# Changing side chains on a nanobody against a CopY family transcriptional regulator

Target, a CopY family transcriptional regulator from Eubacteriales: MDMLKRLSESELDVMLVVWRAQEALDTGEVARRLQKGWKIQAVQVVLGRLVKKGYLSCEKIGRLNYYIPLVAEADYRAAETETFVEKLYRNSPKSLIAALVQSQPLSKEDLEEIRALLDRGEES

Starting nanobody: QLQLVESGGGLVQAGGSMRLSCAASGSTEDYKTGWHRQAPGKQRELVAAISNGIGAMDDSVKGRFTISRDNTKNTVYLQMNSLKVEDTAVYYCARKNPGEGNSEYWGQGTQVTVSS

The site on the target includes a strand surface formed by S57, E59, I61, I68 and P69, followed by a loop carrying L70 and A72. It also takes in helix residue W19, the loop from A21 to A24, and a basic patch around K5 and K53.

None of these nanobodies has been made or assayed, so every structure and binding effect is a prediction. Residues are numbered sequentially along each chain, without an antibody numbering scheme. Each trial modifies the best design so far, called the reference, and is compared with it.

## Trial 1: A49E

The first change puts a charged glutamate in place of the small A49 in the binder's CDR2. The starting design has no reliable pose on the target, so its contacts are unknown.

Predicted affinity is lower, and the change is dropped. The variant cannot be placed reliably either, which leaves no structural explanation.

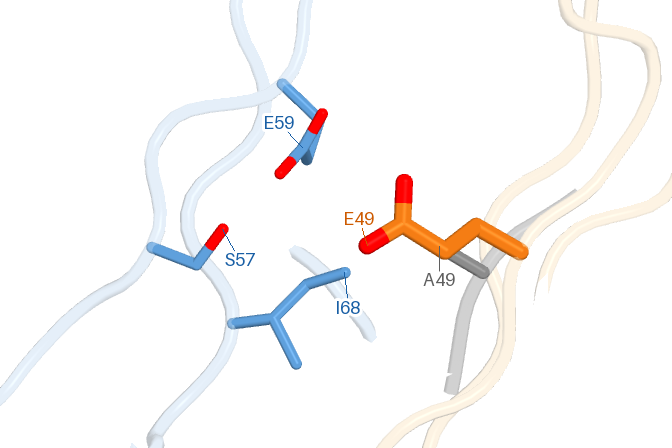
A49E near target S57, E59 and I68, with the old side chain in gray, the new one in orange and target residues in blue. Only one of the repeated predictions is pictured each time, with dashes for its possible hydrogen bonds; the text counts only contacts that most of the models share.

## Trial 2: S51R and N52G

In CDR2, S51 becomes a long, basic arginine and N52 loses its side chain. Neither original residue has known contacts.

The pair is predicted to be deleterious. The binding position remains uncertain, and the two effects cannot be separated.

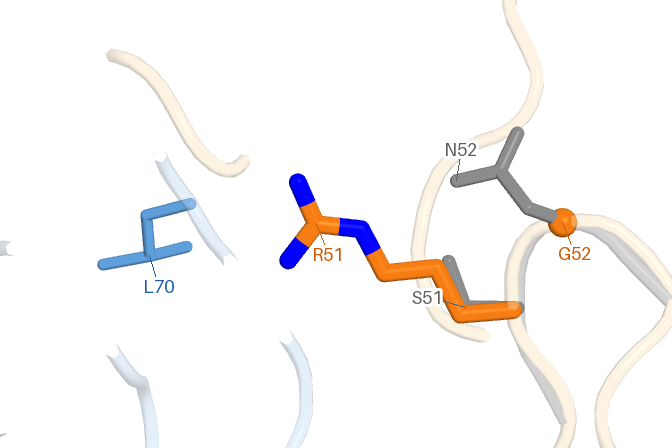
S51R and N52G near target L70, with the old binder laid onto the new pose.

## Trial 3: N52G and I54F

Again on the unplaced starting design, N52G is paired with an aromatic ring at CDR2 position 54.

Predicted affinity falls, with no trustworthy pose to show why. The starting design remains the reference.

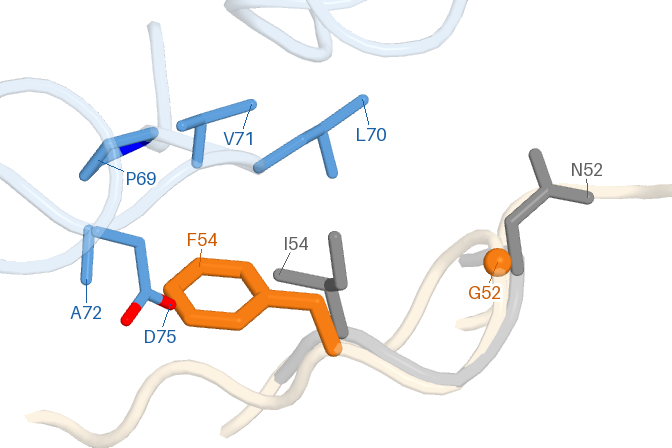
I54F and N52G near target P69, L70, V71 and A72, with the old binder laid onto the new pose.

## Trial 4: Y31V and G55L

Y31 in CDR1 shrinks to valine, while the flexible G55 in CDR2 becomes leucine. No partners can be assigned to either old residue.

Predicted affinity is much higher, and this design becomes the reference. It has a defined pose, in which the backbone of L55 hydrogen-bonds to that of target A24 and V31 makes no lasting contact. Glycine could form the same bond, so leucine may help by restricting the loop's shape. Removing the bulky tyrosine may also matter, and neither change can be credited alone.

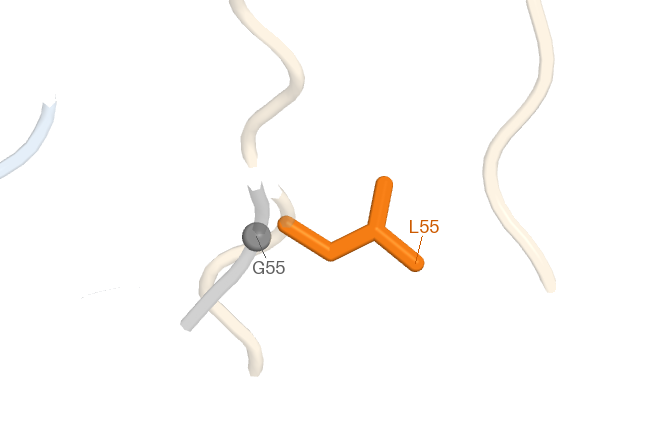
G55L, with no target residue close enough to be drawn.

## Trial 5: I50W and D58F

Two CDR2 residues become aromatic. In the reference, I50 has no steady partner on the target, and D58 only grazes target I61.

The changes are predicted to be deleterious. W50 finds no partner, and F58 merely brushes target I61 and G62. Elsewhere, binder I54 moves from target W19 to A24 and I68, and L55 loses its backbone bond. The added bulk may displace the loop while supplying little contact of its own.

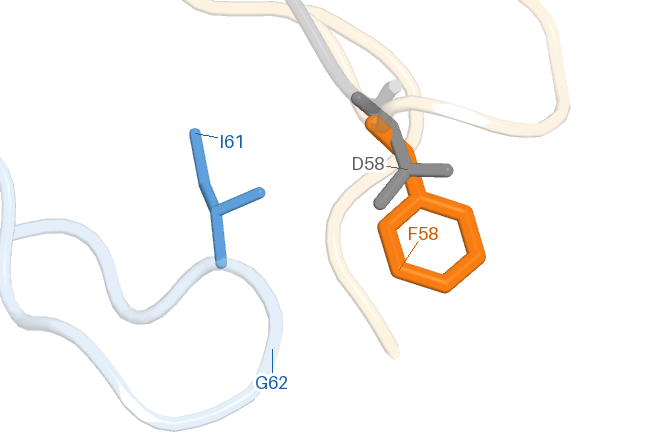
D58F beside target I61 and G62.

## Trial 6: I54F and M57Y

Binder I54, which rests against target W19, E23 and P69, becomes phenylalanine. M57, in light contact with target I61, becomes tyrosine.

This pair lowers predicted affinity. F54 spreads over target Q22, E23, A24, I68 and P69 but leaves W19, while Y57 stays peripheral. Binder K96 gains a hydrogen bond to target S57, yet the L55 backbone bond disappears. Wider contact may be a poor trade for a well-seated loop.

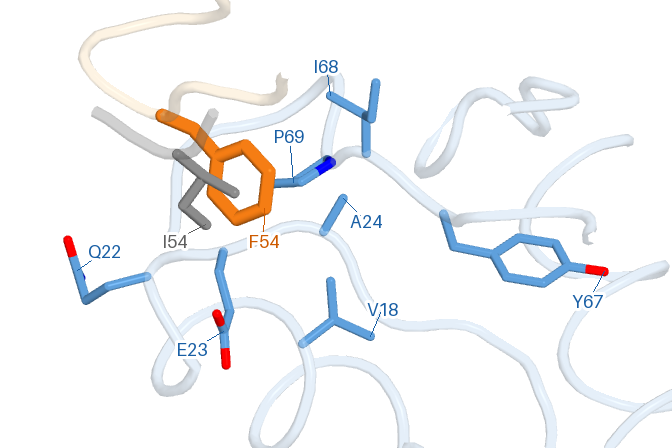
I54F among target Q22, E23, A24, I68 and P69.

## Trial 7: S51M and N52Y

Two small polar CDR2 residues grow larger. S51 hydrogen-bonds to the backbone of target P69, and N52 lies against target A72.

Predicted affinity is much lower, and the binder no longer has a dependable pose. Methionine lacks serine's hydroxyl, and there may be too little room for these side chains so near the target backbone.

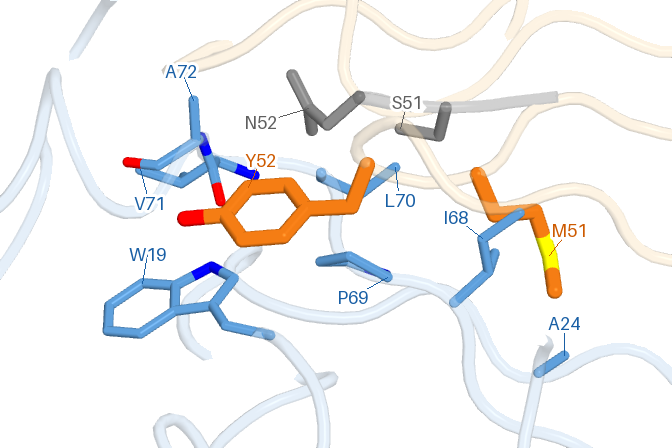
S51M and N52Y laid onto the reference pose, near target I68, P69, L70 and A72.

## Trial 8: E104R

This change reverses the charge of E104, a CDR3 residue with no consistent target contact.

It is predicted to be strongly deleterious. R104 forms a salt bridge with target E59, but binder E100 loses its bridge to target K5, I54 leaves target W19, and the L55 backbone bond breaks. The new attraction may pull the binder into a poorer overall position.

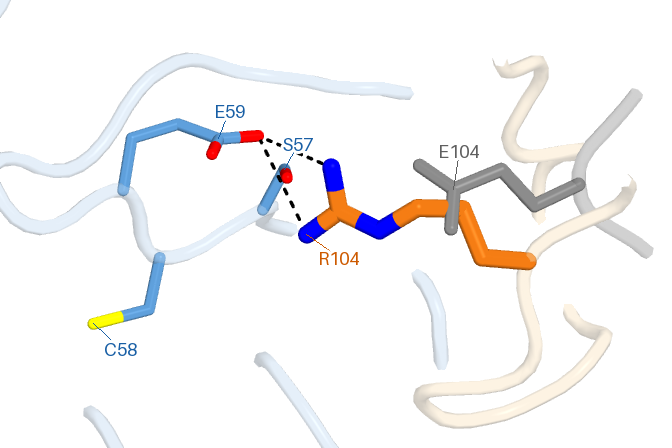
E104R near target S57, C58 and E59.

## Trial 9: K32Y

K32 in CDR1 forms a salt bridge with target E59 and lies across target I68 and L70. Here it becomes tyrosine.

Predicted affinity is higher, so K32Y joins Y31V and G55L in the reference. Y32 covers target S57, E59, I68 and L70 and hydrogen-bonds to E59. Binder K96 leaves target L70 to form a hydrogen bond with S57 and a salt bridge with E59, and binder I54 reaches target I68. Tyrosine probably suits this mixed surface because its ring covers the hydrophobic residues while its hydroxyl meets the acid.

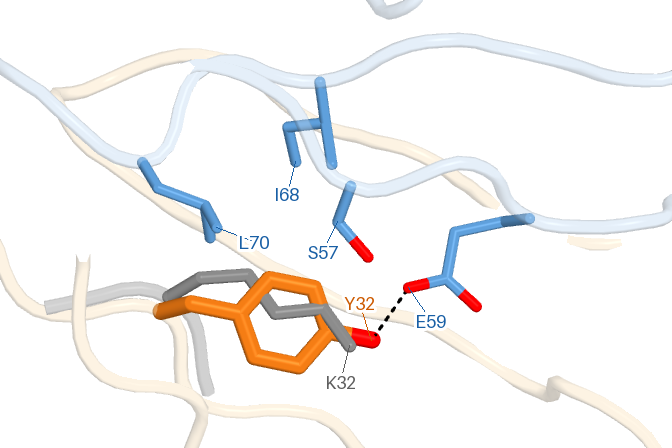
K32Y against target S57, E59, I68 and L70.

## Trial 10: Y32V

Valine replaces the tyrosine that now spans target S57, E59, I68 and L70.

Predicted affinity drops sharply. V32 still touches target S57, I68 and L70 but misses E59. Some CDR2 contacts vanish too, and binder D30 comes close to the like-charged target D75. Hydrophobic character alone seems insufficient without tyrosine's reach and polar tip.

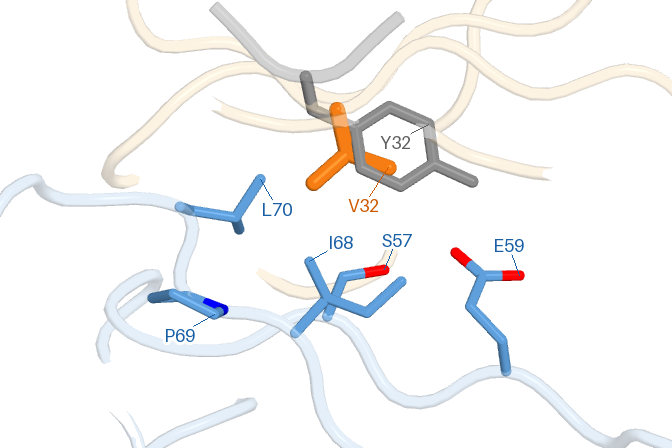
Y32V against target S57, E59, I68 and L70.

## Trial 11: K96Y and G99N

In CDR3, tyrosine replaces K96, the partner of target S57 and E59. Asparagine replaces G99, whose backbone bonds to that of target G54.

Together they are predicted to be highly deleterious, and no reliable pose remains. Tyrosine cannot form the salt bridge, and asparagine may restrict the loop, but this trial cannot apportion the loss.

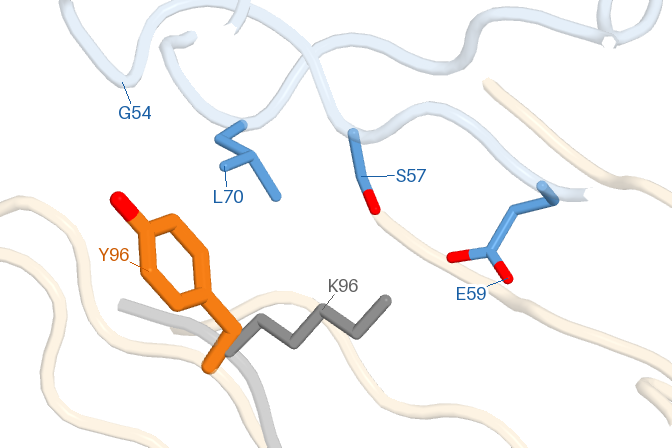
K96Y laid onto the reference pose, near target G54, S57, E59 and L70.

## Trial 12: A49Y and N97I

A49 in CDR2 becomes tyrosine and N97 in CDR3 becomes isoleucine. The old residues only skim target I68 and L70, respectively.

Predicted affinity is far lower. Y49 presses against target I68, while I97 makes no stable contact. Binder S51 loses its contact with target I68, N52 its bond to target P69, and Y32 its contact with target S57. The new ring may crowd its neighbors, though N97I could contribute.

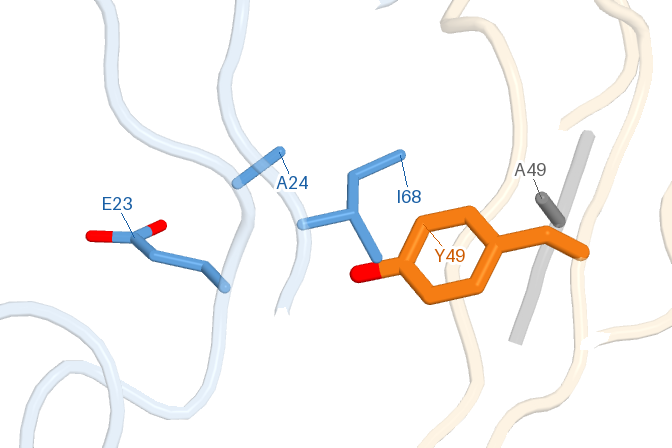
A49Y near target E23, A24 and I68.

## Trial 13: I54F and K96I

Binder I54, nestled among target W19, E23, I68 and P69, becomes phenylalanine. K96, bonded to target S57 and E59, becomes isoleucine.

The combination is predicted to be deleterious. F54 exchanges target I68 for Q22, and I96 trades the polar bonds for contact with target L70. The L55 backbone bond is lost, as in trial 6, so both a shifted CDR2 and the missing charge are plausible causes.

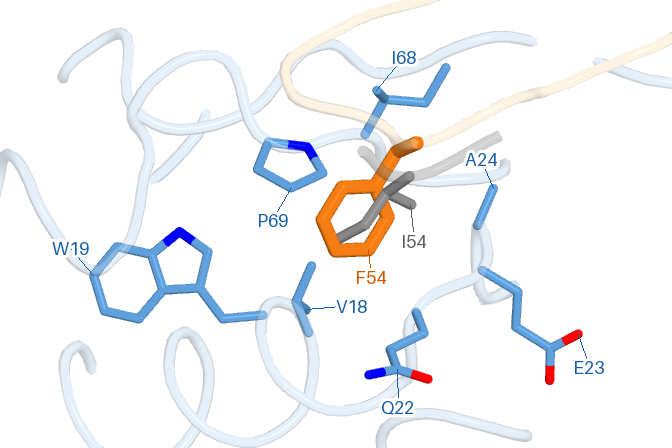
I54F among target W19, Q22, E23, I68 and P69.

## Trial 14: K96Y

Tyrosine now replaces K96 with no accompanying change, at the position that engages target S57 and E59.

Predicted affinity is much lower, and the pose becomes uncertain. K96Y is therefore enough to cause a loss like that of trial 11. The missing salt bridge and the bulk of a rigid ring may both contribute.

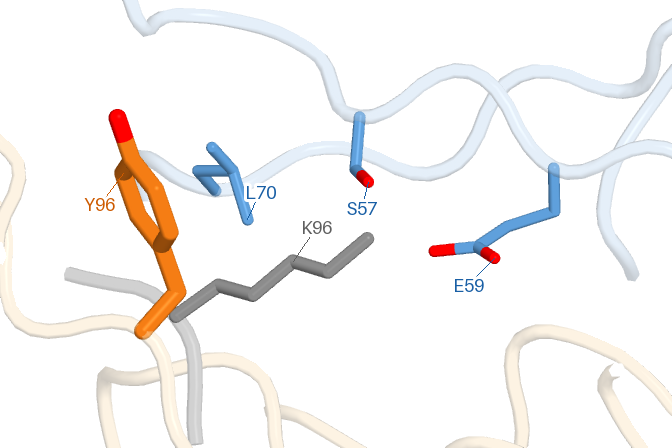
K96Y laid onto the reference pose, near target S57, E59 and L70.

## Trial 15: E100S

E100 in CDR3 forms a salt bridge with target K5, leans on target K53 and shares a backbone hydrogen bond with it. The change shortens it to serine.

The effect is predicted to be neutral, and the reference keeps E100. S100 retains only the backbone bond. The salt bridge may add little because water competes well for charged groups on a protein surface.

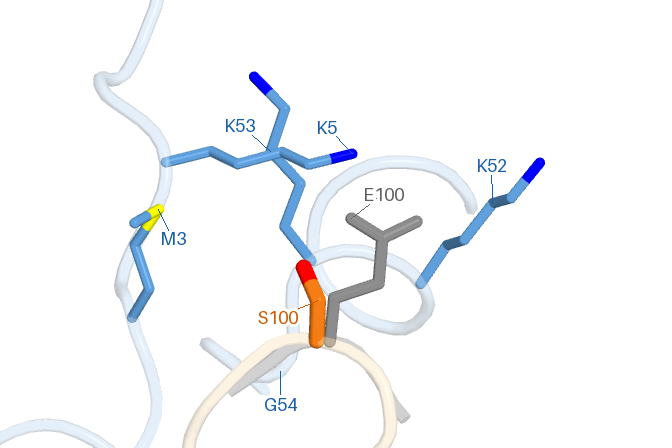
E100S near target K5, K52, K53 and G54.

## Trial 16: Y32S and N97E

Serine replaces Y32, which covers target S57, E59, I68 and L70. Glutamate replaces N97, at the fringe of target L70.

This variant has lower predicted affinity. S32 scarcely reaches target I68 and L70, and E97 remains marginal. Binder S51 also parts from target I68, and I54 from target W19. Losing the ring is a likely cause, although the contacts do not explain why the penalty is milder than for Y32V.

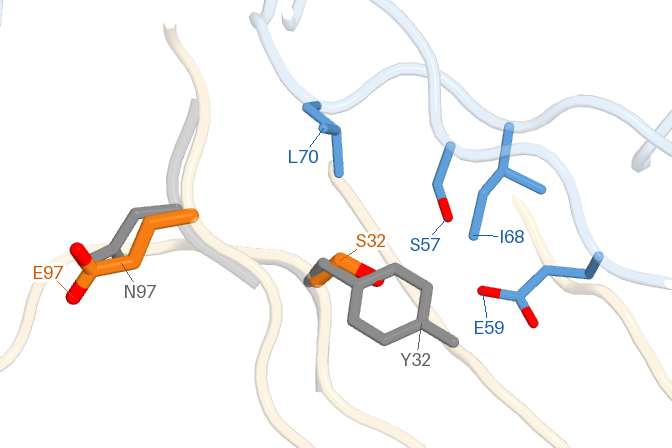
Y32S and N97E near target S57, E59, I68 and L70.

## Trial 17: I54V

This change trims one carbon from binder I54, which touches target W19, E23, I68 and P69.

Predicted affinity is about the same, and I54 stays. V54 loses target W19 but keeps the rest, while binder N52 and L55 gain bonds to the backbones of target L70 and Q22, respectively. The W19 contact appears either dispensable or offset by these bonds.

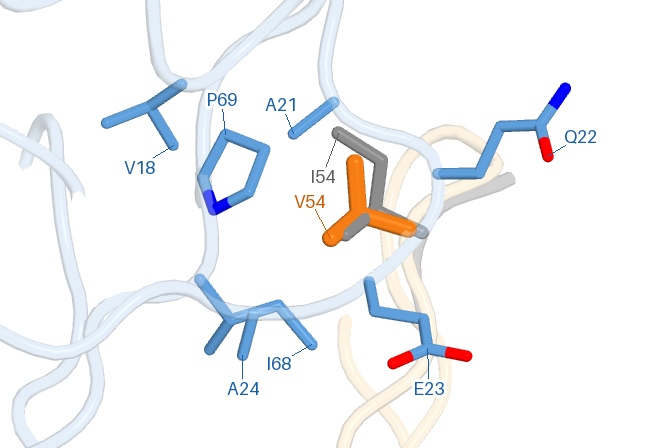
I54V among target Q22, E23, A24, I68 and P69.

## Trial 18: N52E and K96N

N52, which bonds to the backbone of target P69 and touches A72, becomes glutamate. K96, paired with target S57 and E59, becomes asparagine.

A large fall in predicted affinity follows, with no convincing pose. Both changes make the binder more negative, which may be unfavorable near target E59, but their shares are unknown.

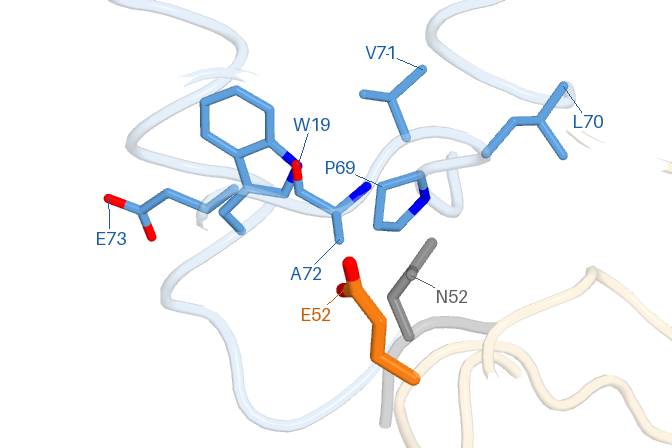
N52E laid onto the reference pose, near target W19, P69, A72 and E73.

## Trial 19: N52G and E100S

Glycine replaces N52, next to target P69 and A72, and serine replaces E100, next to target K5 and K53.

The pair is predicted to be neutral, leaving the reference unchanged. G52 has no persistent contact, and S100 keeps its backbone bond to target K53. Binder S51 and I54 leave target I68 and Y32 leaves target S57, while binder A56 and V31 settle on target I68 and L70, respectively. These gains may balance the losses.

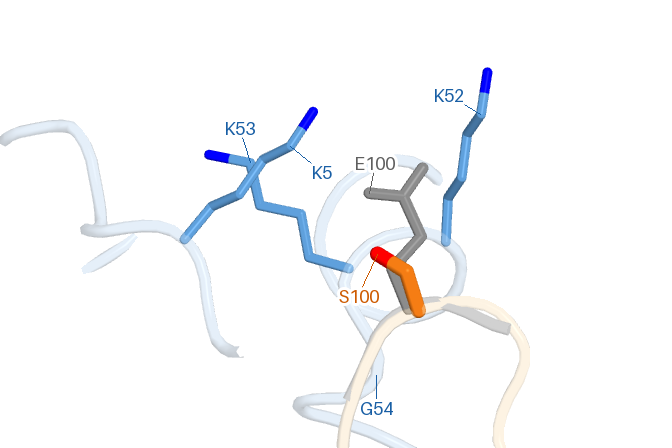
E100S beside target K5, K52, K53 and G54.

## The final design

The best design comes from trial 9 and carries Y31V, K32Y and G55L. Its predicted affinity is much higher than that of the starting nanobody, and its interface is modelled with moderate confidence.

Final sequence: QLQLVESGGGLVQAGGSMRLSCAASGSTEDVYTGWHRQAPGKQRELVAAISNGILAMDDSVKGRFTISRDNTKNTVYLQMNSLKVEDTAVYYCARKNPGEGNSEYWGQGTQVTVSS

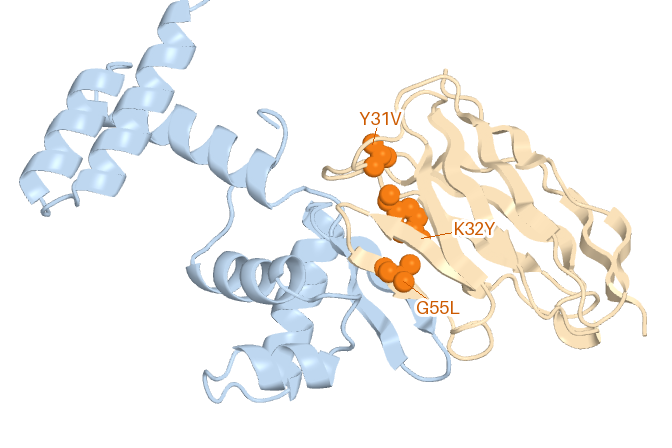
The final complex, with the target in pale blue, the binder in pale orange and the side chains changed by Y31V, K32Y and G55L as orange spheres.

## What this target wants from a binder

The predictions favor tyrosine at binder position 32, covering target I68 and L70 while bonding to E59, and lysine at 96, engaging target S57 and E59. Every design with a small residue at 32 or an uncharged one at 96 has lower predicted affinity. Binder L46 and P98 add packing on target I61 and L70, respectively, though neither is varied.

In CDR2, the predictions favor a compact loop close to the target backbone, with serine at 51 and isoleucine or valine at 54. Leucine at 55, favored together with valine at 31, makes a backbone bond to target A24 that several poorer variants lose. The side chains of N52 and E100 appear less important, since they can become glycine and serine at little predicted cost.

The models argue against adding bulk to CDR2 at positions 49 to 52 or 54, although that evidence comes largely from paired changes. They also disfavor arginine at 104, whose new salt bridge comes with lost contacts elsewhere. On this target, an added contact is best judged by what happens to the rest of the predicted interface.